# Nanobody variants against a Bacteroidales lysozyme

Target, lysozyme from Bacteroidales: MFSYLGRDSLLAAVLSYNVGPYRLKGYGKRPKSRLLKKLESGDRNIYKEYVSFRCYKGKVVPSIERRRKVEFMLLFEE

Starting nanobody, numbered sequentially rather than by an antibody scheme: EVQLVESGGGLVQPGGSLRLSCAASGFTDGSYYESWVRQAPGKGLEWIGRINSDGNTRYNPSLQSLVTISRDNSKNTLYLQMNSLRAEDTATYYCARLDIGRYYLGFYWGQGTTVTVSS

Here is the predicted structure of the unmutated complex.
């Protein structure tokens, strides 16, 4: 699904697995995420966008935020 | 499913060394990444480094000269060697693991082990 992103493909795939592909890609009236727009444009400053996927039922969940941070550090390649 | 148990924490003198362990129970045949992170009291998470399933390591540049991450595959155990410890290294140390299988993605986080550096 995200193999076209090269070095970012695993990071995008892991996030998509966790939050669902439509949060990244958009569907219908839901726009493409800012994260995916930045990845497709080659912008390497994506930490805040990646970590922003930290909510459950509309509320920021610290344990989810922590997981996003660790995933980023494991998977991001400059 | 994977469970992670950190151990080896305790009280250590400044300038000392310590090796932490993270024993994983359960495992997959696929790729994985393992990381050490720490959290000092009242502070945010600080990433230390990672090792992937082919042995490739990456470190936080500010800590690179003081730490070594290694793994014993026969024991399914991740290690963190820390040298020249100082008071600011006092923290709870956690291991985290991301398993990437053909049809499975698993993220695991240990309970932590506490290191106190104090004279």
């Amino acid at each position: 699904m995200f193999s076209y992103l090269g070095r970012d493909s695993l990071l995008a795939a892991v996030l998509s697995y966790n939050v669902g592909p439509y949060r990244l890609k958009g569907y219908g009236k839901r726009p493409k995420s800012r994260l995916l727009k930045k990845l497709e444009s080659g912008d390497r400053n994506i930490y805040k966008e990646y970590v922003s996927f930290r909510c459950y039922k509309g509320k920021v969940v610290p344990s989810i935020e922590r997981r996003r941070k660790v995933e980023f550090m494991l998977l991001f390649e400059e | 499913e994977v469970q992670l148990v950190e151990s080896g924490g305790g009280l250590v003198q400044p300038g000392g060394s310590l090796r932490l362990s993270c024993a994983a129970s359960g495992f997959t045949d696929g790729s994985y990444y393992e990381s050490w992170v720490r959290q000092a009291p009242g502070k945010g998470l600080e990433w230390i480094g990672r090792i992937n399933s082919d042995g490739n390591t990456r470190y936080n540049p500010s800590l690179q000269s003081l730490v070594t991450i290694s793994r014993d595959n026969s024991k399914n155990t991740l290690y963190l060697q820390m040298n020249s410890l100082r008071a600011e290294d006092t923290a709870t140390y956690y291991c985290a693991r991301l398993d990437i299988g053909r049809y499975y993605l698993g993220f695991y986080w240990g309970q932590g082990t506490t290191v106190t550096v104090s004279s």

All structures and binding outcomes here are computed predictions, not measurements.

## CDR3 and the target's Leu10 to Tyr17 stretch

Q: Does mutating the binder's leucine 105 to tryptophan improve binding, or is it a liability?

A: It is a predicted liability. In the starting sequence, which is the first working design, Leu105 of CDR3 rests against the target's Val14 and Tyr17. With tryptophan, no reliable binding arrangement emerges, perhaps because the double ring is too bulky for this helical surface.

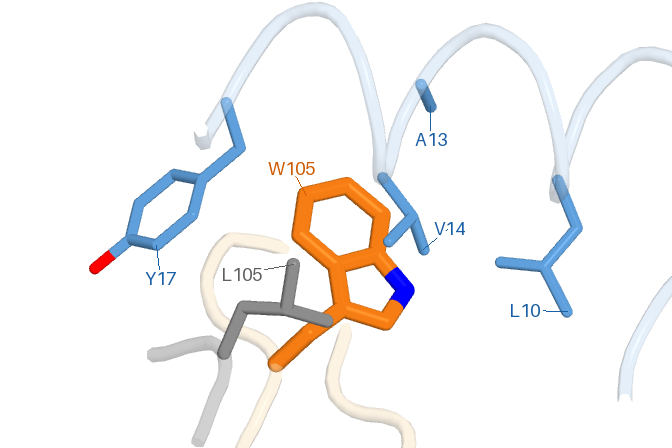
Leucine 105 to tryptophan, with the old side chain gray, the new one orange, and target Leu10, Ala13, Val14 and Tyr17 blue. Dashes in these pictures mark polar contacts in a single prediction; the discussion ignores those that don't recur across predictions.

Q: Would you estimate that isoleucine 100 to leucine, in CDR3, improves, impairs or maintains binding?

A: It likely maintains binding. Ile100 sits against the target's Leu10, while leucine only grazes Leu10 and Val14. The exact shape of this hydrophobic side chain seems to matter little, and Ile100 stays.

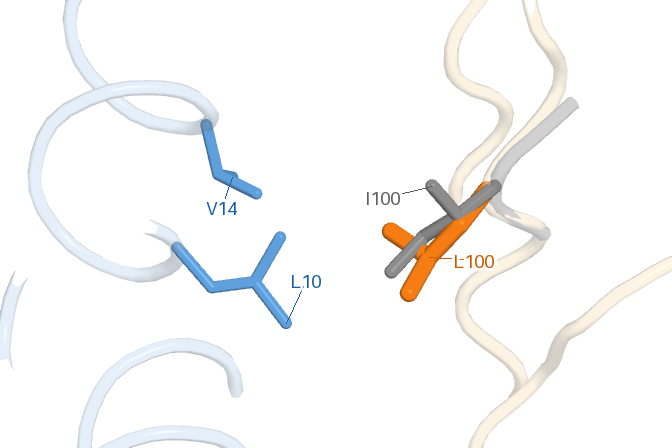
Isoleucine 100 to leucine, beside target Leu10 and Val14.

Q: Might leucine 98 to methionine, also in CDR3, be expected to weaken binding?

A: No; predicted binding is similar. Leu98 contacts the target's Leu75, whereas methionine reaches Val14, exchanging one hydrophobic partner for another. Elsewhere, binder Val37 and Leu45 pick up target Met73 and Lys69, and a hydrogen bond to the target's Phe76 backbone passes from binder Arg58 to Arg50. The working design keeps Leu98.

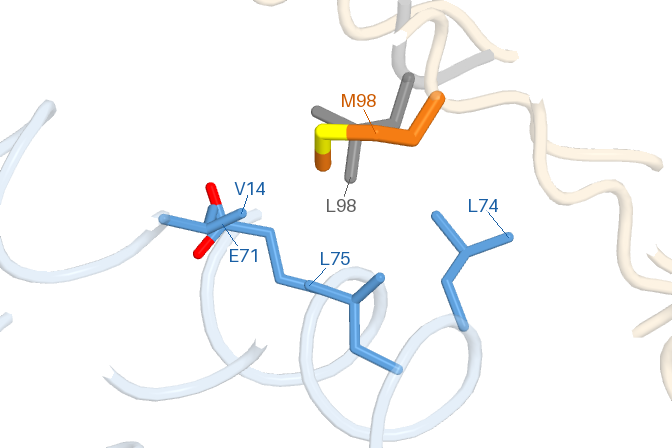
Leucine 98 to methionine, among target Val14, Glu71, Leu74 and Leu75.

## The CDRs and the target's C-terminal region

Q: Could you say whether tyrosine 33 to glutamate, arginine 58 to valine and leucine 98 to valine together favor binding?

A: They are predicted to be highly unfavorable, and the complex cannot be modelled with confidence. In the working design, Tyr33 of CDR1 covers target Leu10, Leu74 and Leu75, and binder Leu98 also meets Leu75. Arg58 of CDR2 hydrogen-bonds to the target's Phe76 backbone and forms a salt bridge with its Glu78. A charge among leucines is plausibly costly, but no single mutation can be blamed.

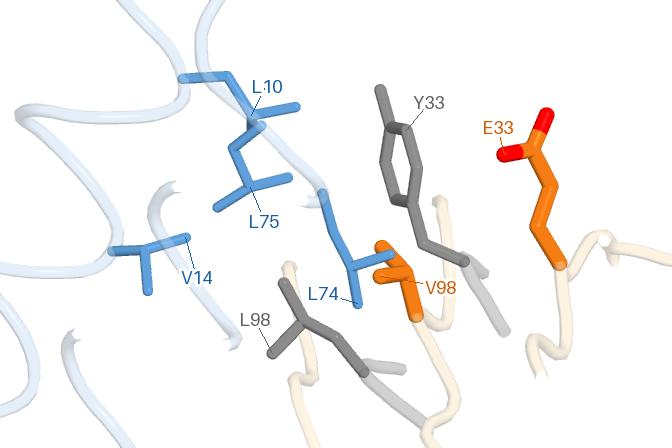
Tyrosine 33 to glutamate and leucine 98 to valine, with target Leu10, Val14, Leu74 and Leu75.

Q: I need a binder at least as good as the working design. Does a variant with arginine 58 to threonine, arginine 102 to tyrosine and glycine 106 to proline clear that bar?

A: No, it is predicted to fall short, and its placement on the target is uncertain. Threonine cannot reproduce Arg58's salt bridge. Arg102 and Gly106 of CDR3 have no consistent target contacts to lose, though proline could distort the loop. These effects cannot be separated.

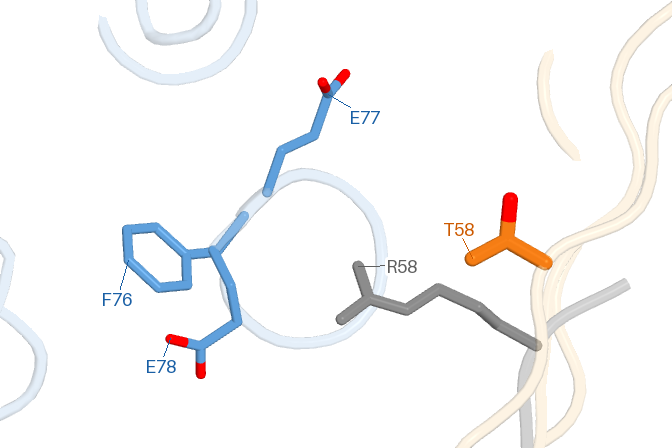
Arginine 58 to threonine, near target Phe76, Glu77 and Glu78.

Q: Does combining glutamate 34 to isoleucine, arginine 58 to lysine and phenylalanine 107 to asparagine improve binding, or is it a liability?

A: It is a large predicted liability, with no dependable model of the complex. Before mutation, Glu34 of CDR1 just brushes target Leu74, while Phe107 of CDR3 lies across target Arg67, Val70 and Glu71. Lysine preserves the charge at binder position 58, so the missing ring is a reasonable suspect, though an unproven one.

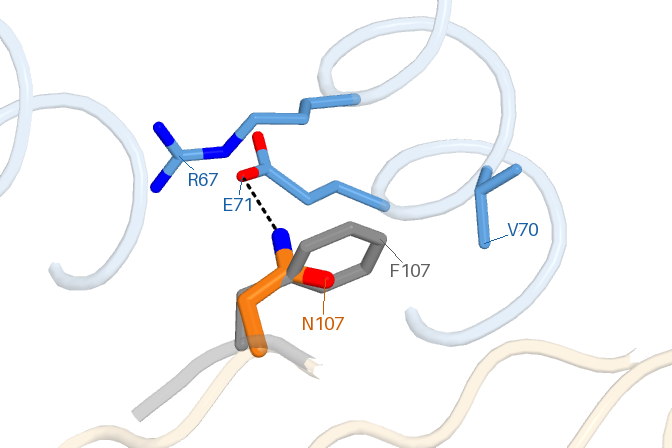
Phenylalanine 107 to asparagine, facing target Arg67, Val70 and Glu71.

Q: Is phenylalanine 107 to tyrosine, on its own, likely to improve, impair or maintain binding?

A: It likely impairs binding, and the binder no longer docks convincingly. Tyrosine adds only a hydroxyl, which suggests that the site formed by target Arg67, Val70 and Glu71 lacks either room or a hydrogen-bonding partner for it.

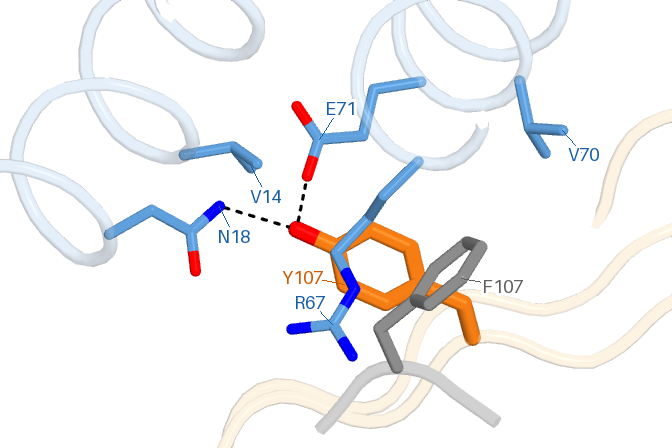
Phenylalanine 107 to tyrosine, with target Val14, Asn18, Arg67, Val70 and Glu71.

Q: Might the aspartate 29 to serine variant be expected to bind more poorly?

A: No; binding is expected to be similar. Neither side chain at this CDR1 position keeps contact with the target, so the charge appears dispensable. The working design remains the starting sequence.

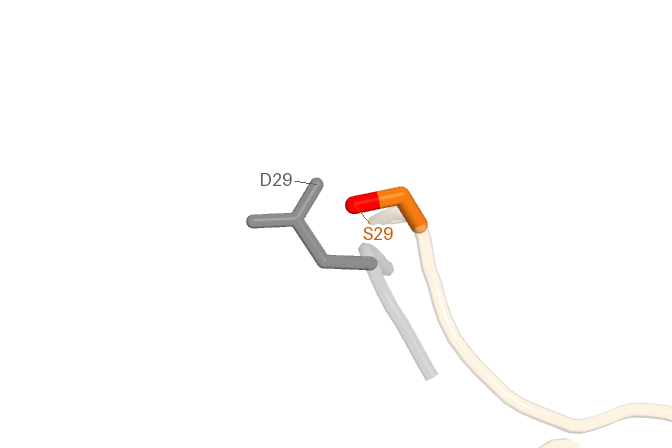
Aspartate 29 to serine, with no target residue close enough to draw.

Q: Could you say whether serine 35 to isoleucine, arginine 58 to asparagine and phenylalanine 107 to aspartate make a favorable combination?

A: No, the prediction is unfavorable. In CDR1, Ile35 keeps serine's contact with target Leu74 and adds Met73, but Asn58 and Asp107 both disengage from the target. The binder shifts, its Tyr33 leaving target Leu74 and its Leu105 leaving Val14. Aspartate is probably a poor substitute for a ring beside the target's Val70 and acidic Glu71, although the other mutations may contribute.

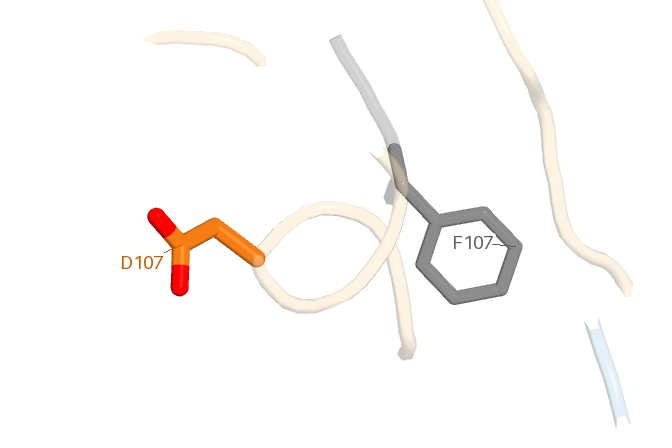
Phenylalanine 107 to aspartate, with the old binder overlaid on the new pose and no target residue close enough to draw.

## CDR3 around the target's Tyr17

Q: I need to at least match the working design. Does a variant with glutamate 34 to alanine, threonine 57 to isoleucine and leucine 105 to tyrosine manage that?

A: Yes, it surpasses it in predicted binding, and all three mutations enter the working design. Tyr105 retains leucine's contacts with target Val14 and Tyr17 and extends to Leu10 and Ala13. Binder position 34 still only skims target Leu74, and position 57 in CDR2 stays out of steady contact.

Binder Val37 and Leu45 also gain target Met73 and Lys69, binder Tyr33 loses Leu75, and Arg50 replaces Arg58 in bonding to the target's Phe76 backbone. The flat ring's wider coverage is a plausible source of the gain, but this variant does not isolate it.

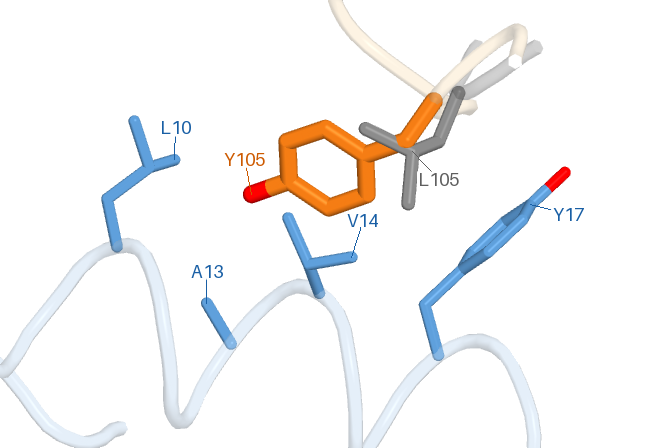
Leucine 105 to tyrosine, against target Leu10, Ala13, Val14 and Tyr17.

Q: Do leucine 98 to phenylalanine, tyrosine 104 to methionine and phenylalanine 107 to leucine, all in CDR3, improve binding, or are they a liability?

A: Together they are a predicted liability. Phe98 adds target Leu74 to its contacts with Val14 and Leu75, but Leu107 reaches only Arg67 and Val70, giving up Glu71 and Leu74. Met104 loses tyrosine's contact with target Tyr17, and neighboring Tyr105 withdraws from target Leu10 and Ala13. The losses appear to outweigh the gains.

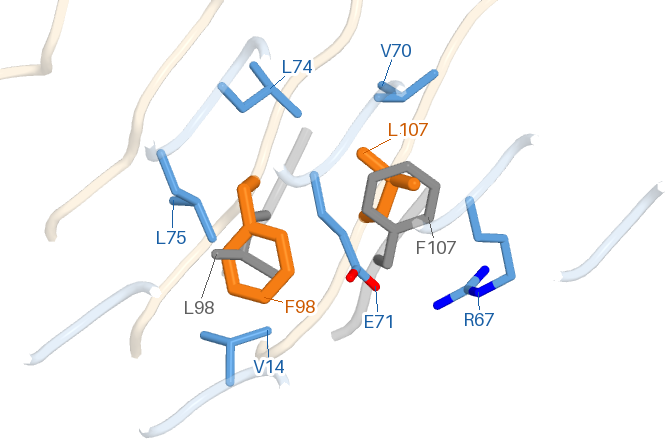
Phenylalanine 107 to leucine and leucine 98 to phenylalanine, with target Val14, Arg67, Val70, Glu71, Leu74 and Leu75.

Q: Would you estimate that tyrosine 105 to asparagine improves, impairs or maintains binding?

A: It likely impairs binding. Asparagine keeps only target Tyr17 and seems too short and polar to cover Leu10, Ala13 and Val14. Binder Tyr33 regains target Leu75, but other contacts with target Glu71, Met73 and Phe76 lapse.

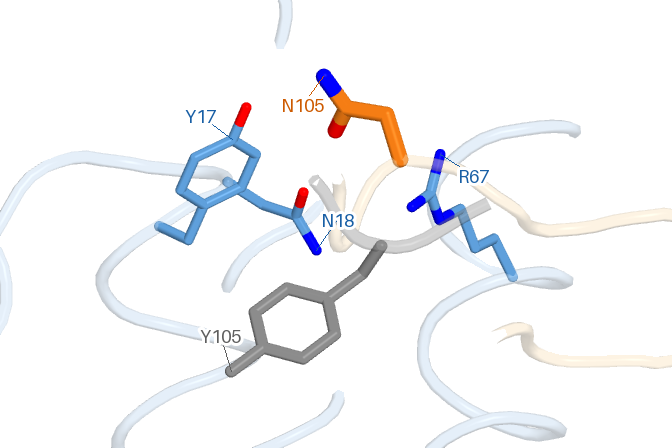
Tyrosine 105 to asparagine, with the old binder overlaid on the new pose near target Tyr17, Asn18 and Arg67.

Q: Might the tyrosine 104 to lysine variant bind more poorly?

A: Yes, poorer binding is expected. Lysine fails to hold target Tyr17, and binder Tyr105 again loses target Leu10 and Ala13, as in the variant containing Met104. This suggests that the Tyr104 ring both touches the target and helps position its neighbor.

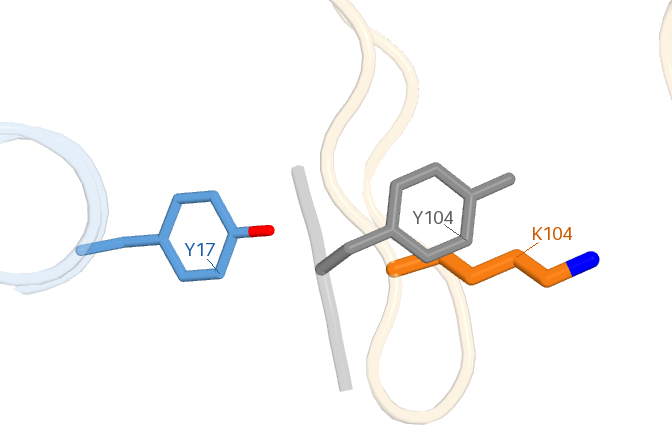
Tyrosine 104 to lysine, beside target Tyr17.

Q: Could you say whether tyrosine 105 to alanine is a favorable change?

A: No, it is computed to be unfavorable. Alanine still meets target Val14 and Tyr17 but cannot reach Leu10 or Ala13, and binder Phe107 loses target Leu74, among other changes. Being nonpolar is apparently not enough here without the size to span the patch.

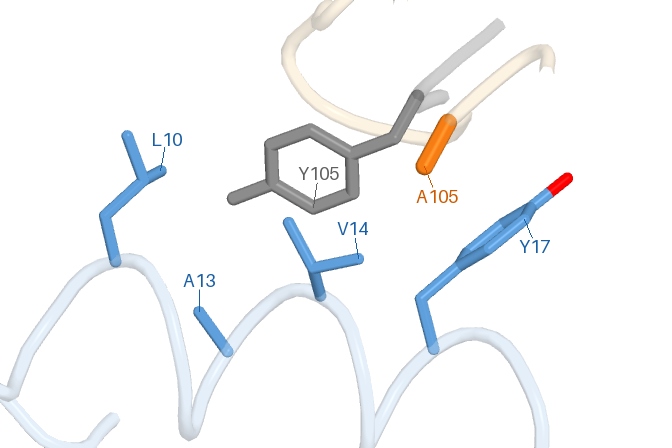
Tyrosine 105 to alanine, with target Leu10, Ala13, Val14 and Tyr17.

## CDR2 and the target's Leu74

Q: I need a binder no worse than the working design. Does arginine 50 to methionine clear that bar?

A: Yes, it is predicted to surpass it, and Met50 is carried forward. Arg50 of CDR2 leans on target Leu74 and hydrogen-bonds to the backbone of Leu74 and Phe76; methionine keeps only the nonpolar contact. Binder Tyr33 recovers target Leu75, while binder Ser35, Val37 and Leu45 lose Leu74, Met73 and Lys69, respectively. One possible reason for the gain is that partly burying arginine's charge costs more than its hydrogen bonds repay.

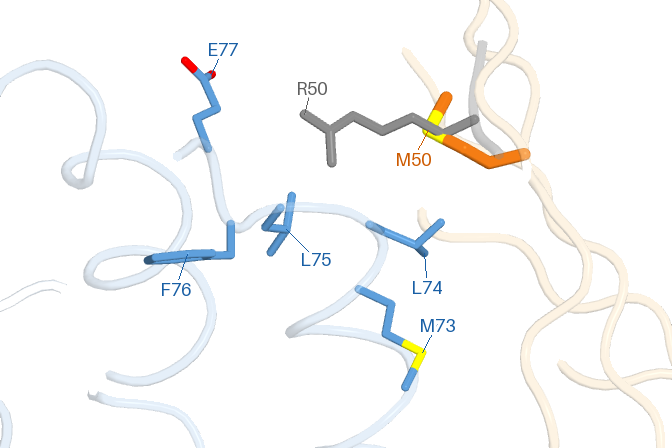
Arginine 50 to methionine, near target Met73, Leu74, Leu75, Phe76 and Glu77.

## CDR3 and CDR1 across the helical surface

Q: Does tyrosine 105 to phenylalanine improve binding, or is it a liability?

A: It is a predicted liability. Both rings cover target Leu10, Ala13, Val14 and Tyr17. The hydroxyl therefore seems to matter, but the contacts do not show why.

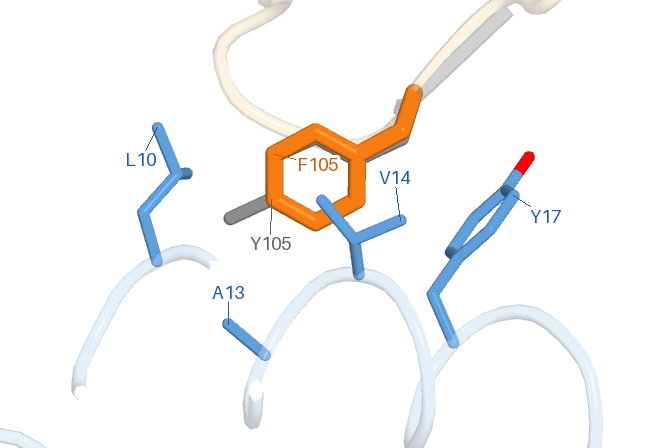
Tyrosine 105 to phenylalanine, against target Leu10, Ala13, Val14 and Tyr17.

Q: Is tyrosine 105 to aspartate likely to improve, impair or maintain binding?

A: It likely impairs binding severely, leaving no trustworthy docked structure. The similarly sized asparagine does less harm in the previous working design, which suggests an extra penalty for a negative charge beside the target's nonpolar Leu10, Ala13 and Val14.

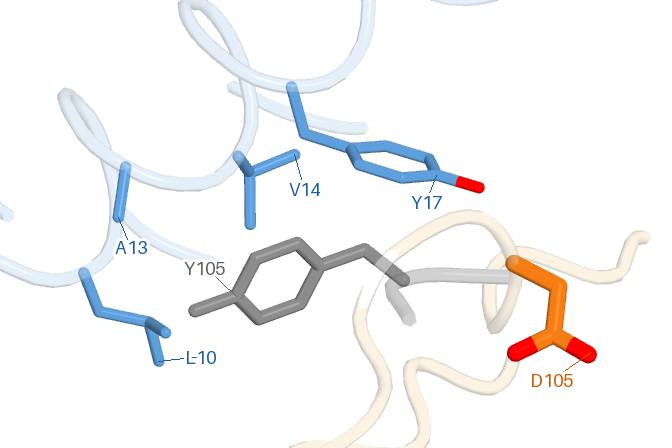
Tyrosine 105 to aspartate, facing target Leu10, Ala13, Val14 and Tyr17.

Q: Might alanine 34 to glutamate, which restores the starting residue, be expected to weaken binding?

A: No; better binding is predicted, and Glu34 rejoins the working design. Neither residue steadily touches the target here, although binder Leu98 gains a contact with target Leu74, so the effect may be indirect. It also suggests that Ala34 is not the source of the improvement that comes with Ile57 and Tyr105.

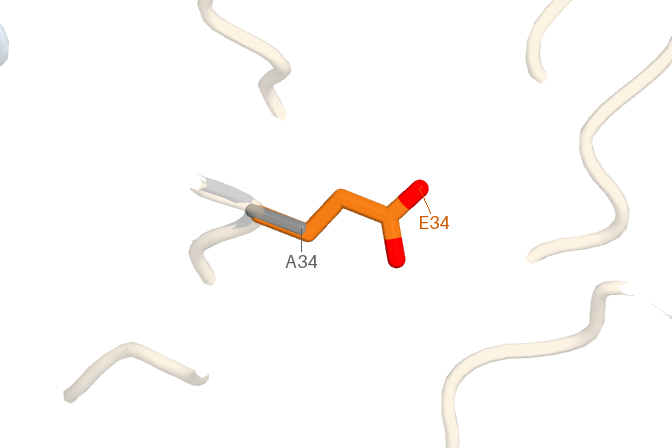
Alanine 34 to glutamate, with no target residue close enough to draw.

Q: Could you say whether phenylalanine 107 to tyrosine is favorable in this updated working design?

A: No, it is predicted to be strongly unfavorable. Phenylalanine lies against target Arg67, Val70 and Glu71, whereas tyrosine again leaves the binder without a reliable placement. The hydroxyl that seems useful at binder position 105 is poorly tolerated at 107 in both backgrounds.

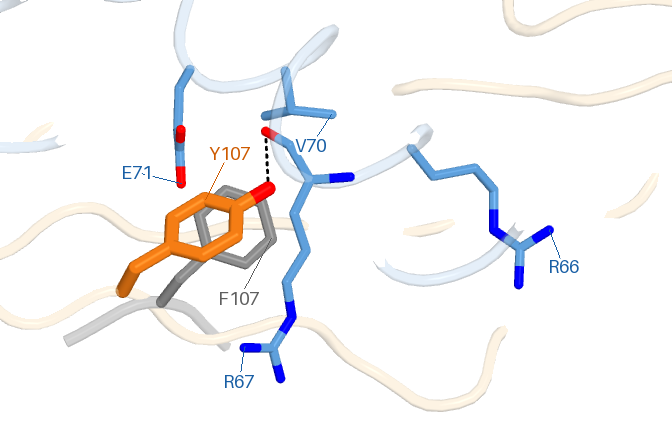
Phenylalanine 107 to tyrosine, with target Arg66, Arg67, Val70 and Glu71.

## The whole interface

The best design overall carries arginine 50 to methionine, threonine 57 to isoleucine and leucine 105 to tyrosine. Its interface is modelled with confidence, and its predicted binding is far better than that of the starting design.

Final sequence: EVQLVESGGGLVQPGGSLRLSCAASGFTDGSYYESWVRQAPGKGLEWIGMINSDGNIRYNPSLQSLVTISRDNSKNTLYLQMNSLRAEDTATYYCARLDIGRYYYGFYWGQGTTVTVSS

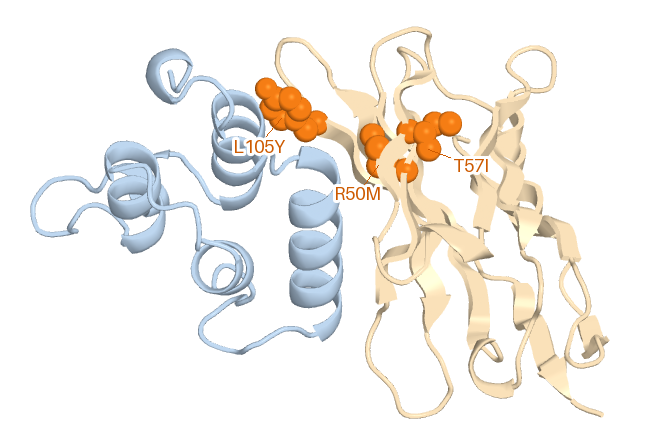
The final complex, with the target pale blue, the binder pale orange and side chains that differ from the start as orange spheres.

The predictions favor a largely nonpolar, aromatic binder surface laid over the target's helices, with CDR3 supplying the most clearly tested rings. Tyrosine is the best residue tried at 105, where it spans target Leu10, Ala13, Val14 and Tyr17, and binder Tyr104 appears to support it. Position 107 favors phenylalanine against target Arg67, Val70 and Glu71.

Around the target's Leu74 and Leu75, the binder presents Tyr33, Leu98 and Met50, the last preferred to arginine. Binder Arg58 hydrogen-bonds to the backbone of target Met73 and Leu74 in the final model. Keeping it and Tyr33 looks prudent, though neither is mutated alone. Framework Leu45, Trp47 and Trp109 cover target Arg66, Val70 and Met73 between them and remain untested.

The predictions tolerate methionine at 98, leucine at 100 and serine at 29, and they prefer glutamate to alanine at 34. They argue against lysine at 104, against small, acidic or oversized residues at 105, and against removing the hydroxyl at 105 or adding one at 107.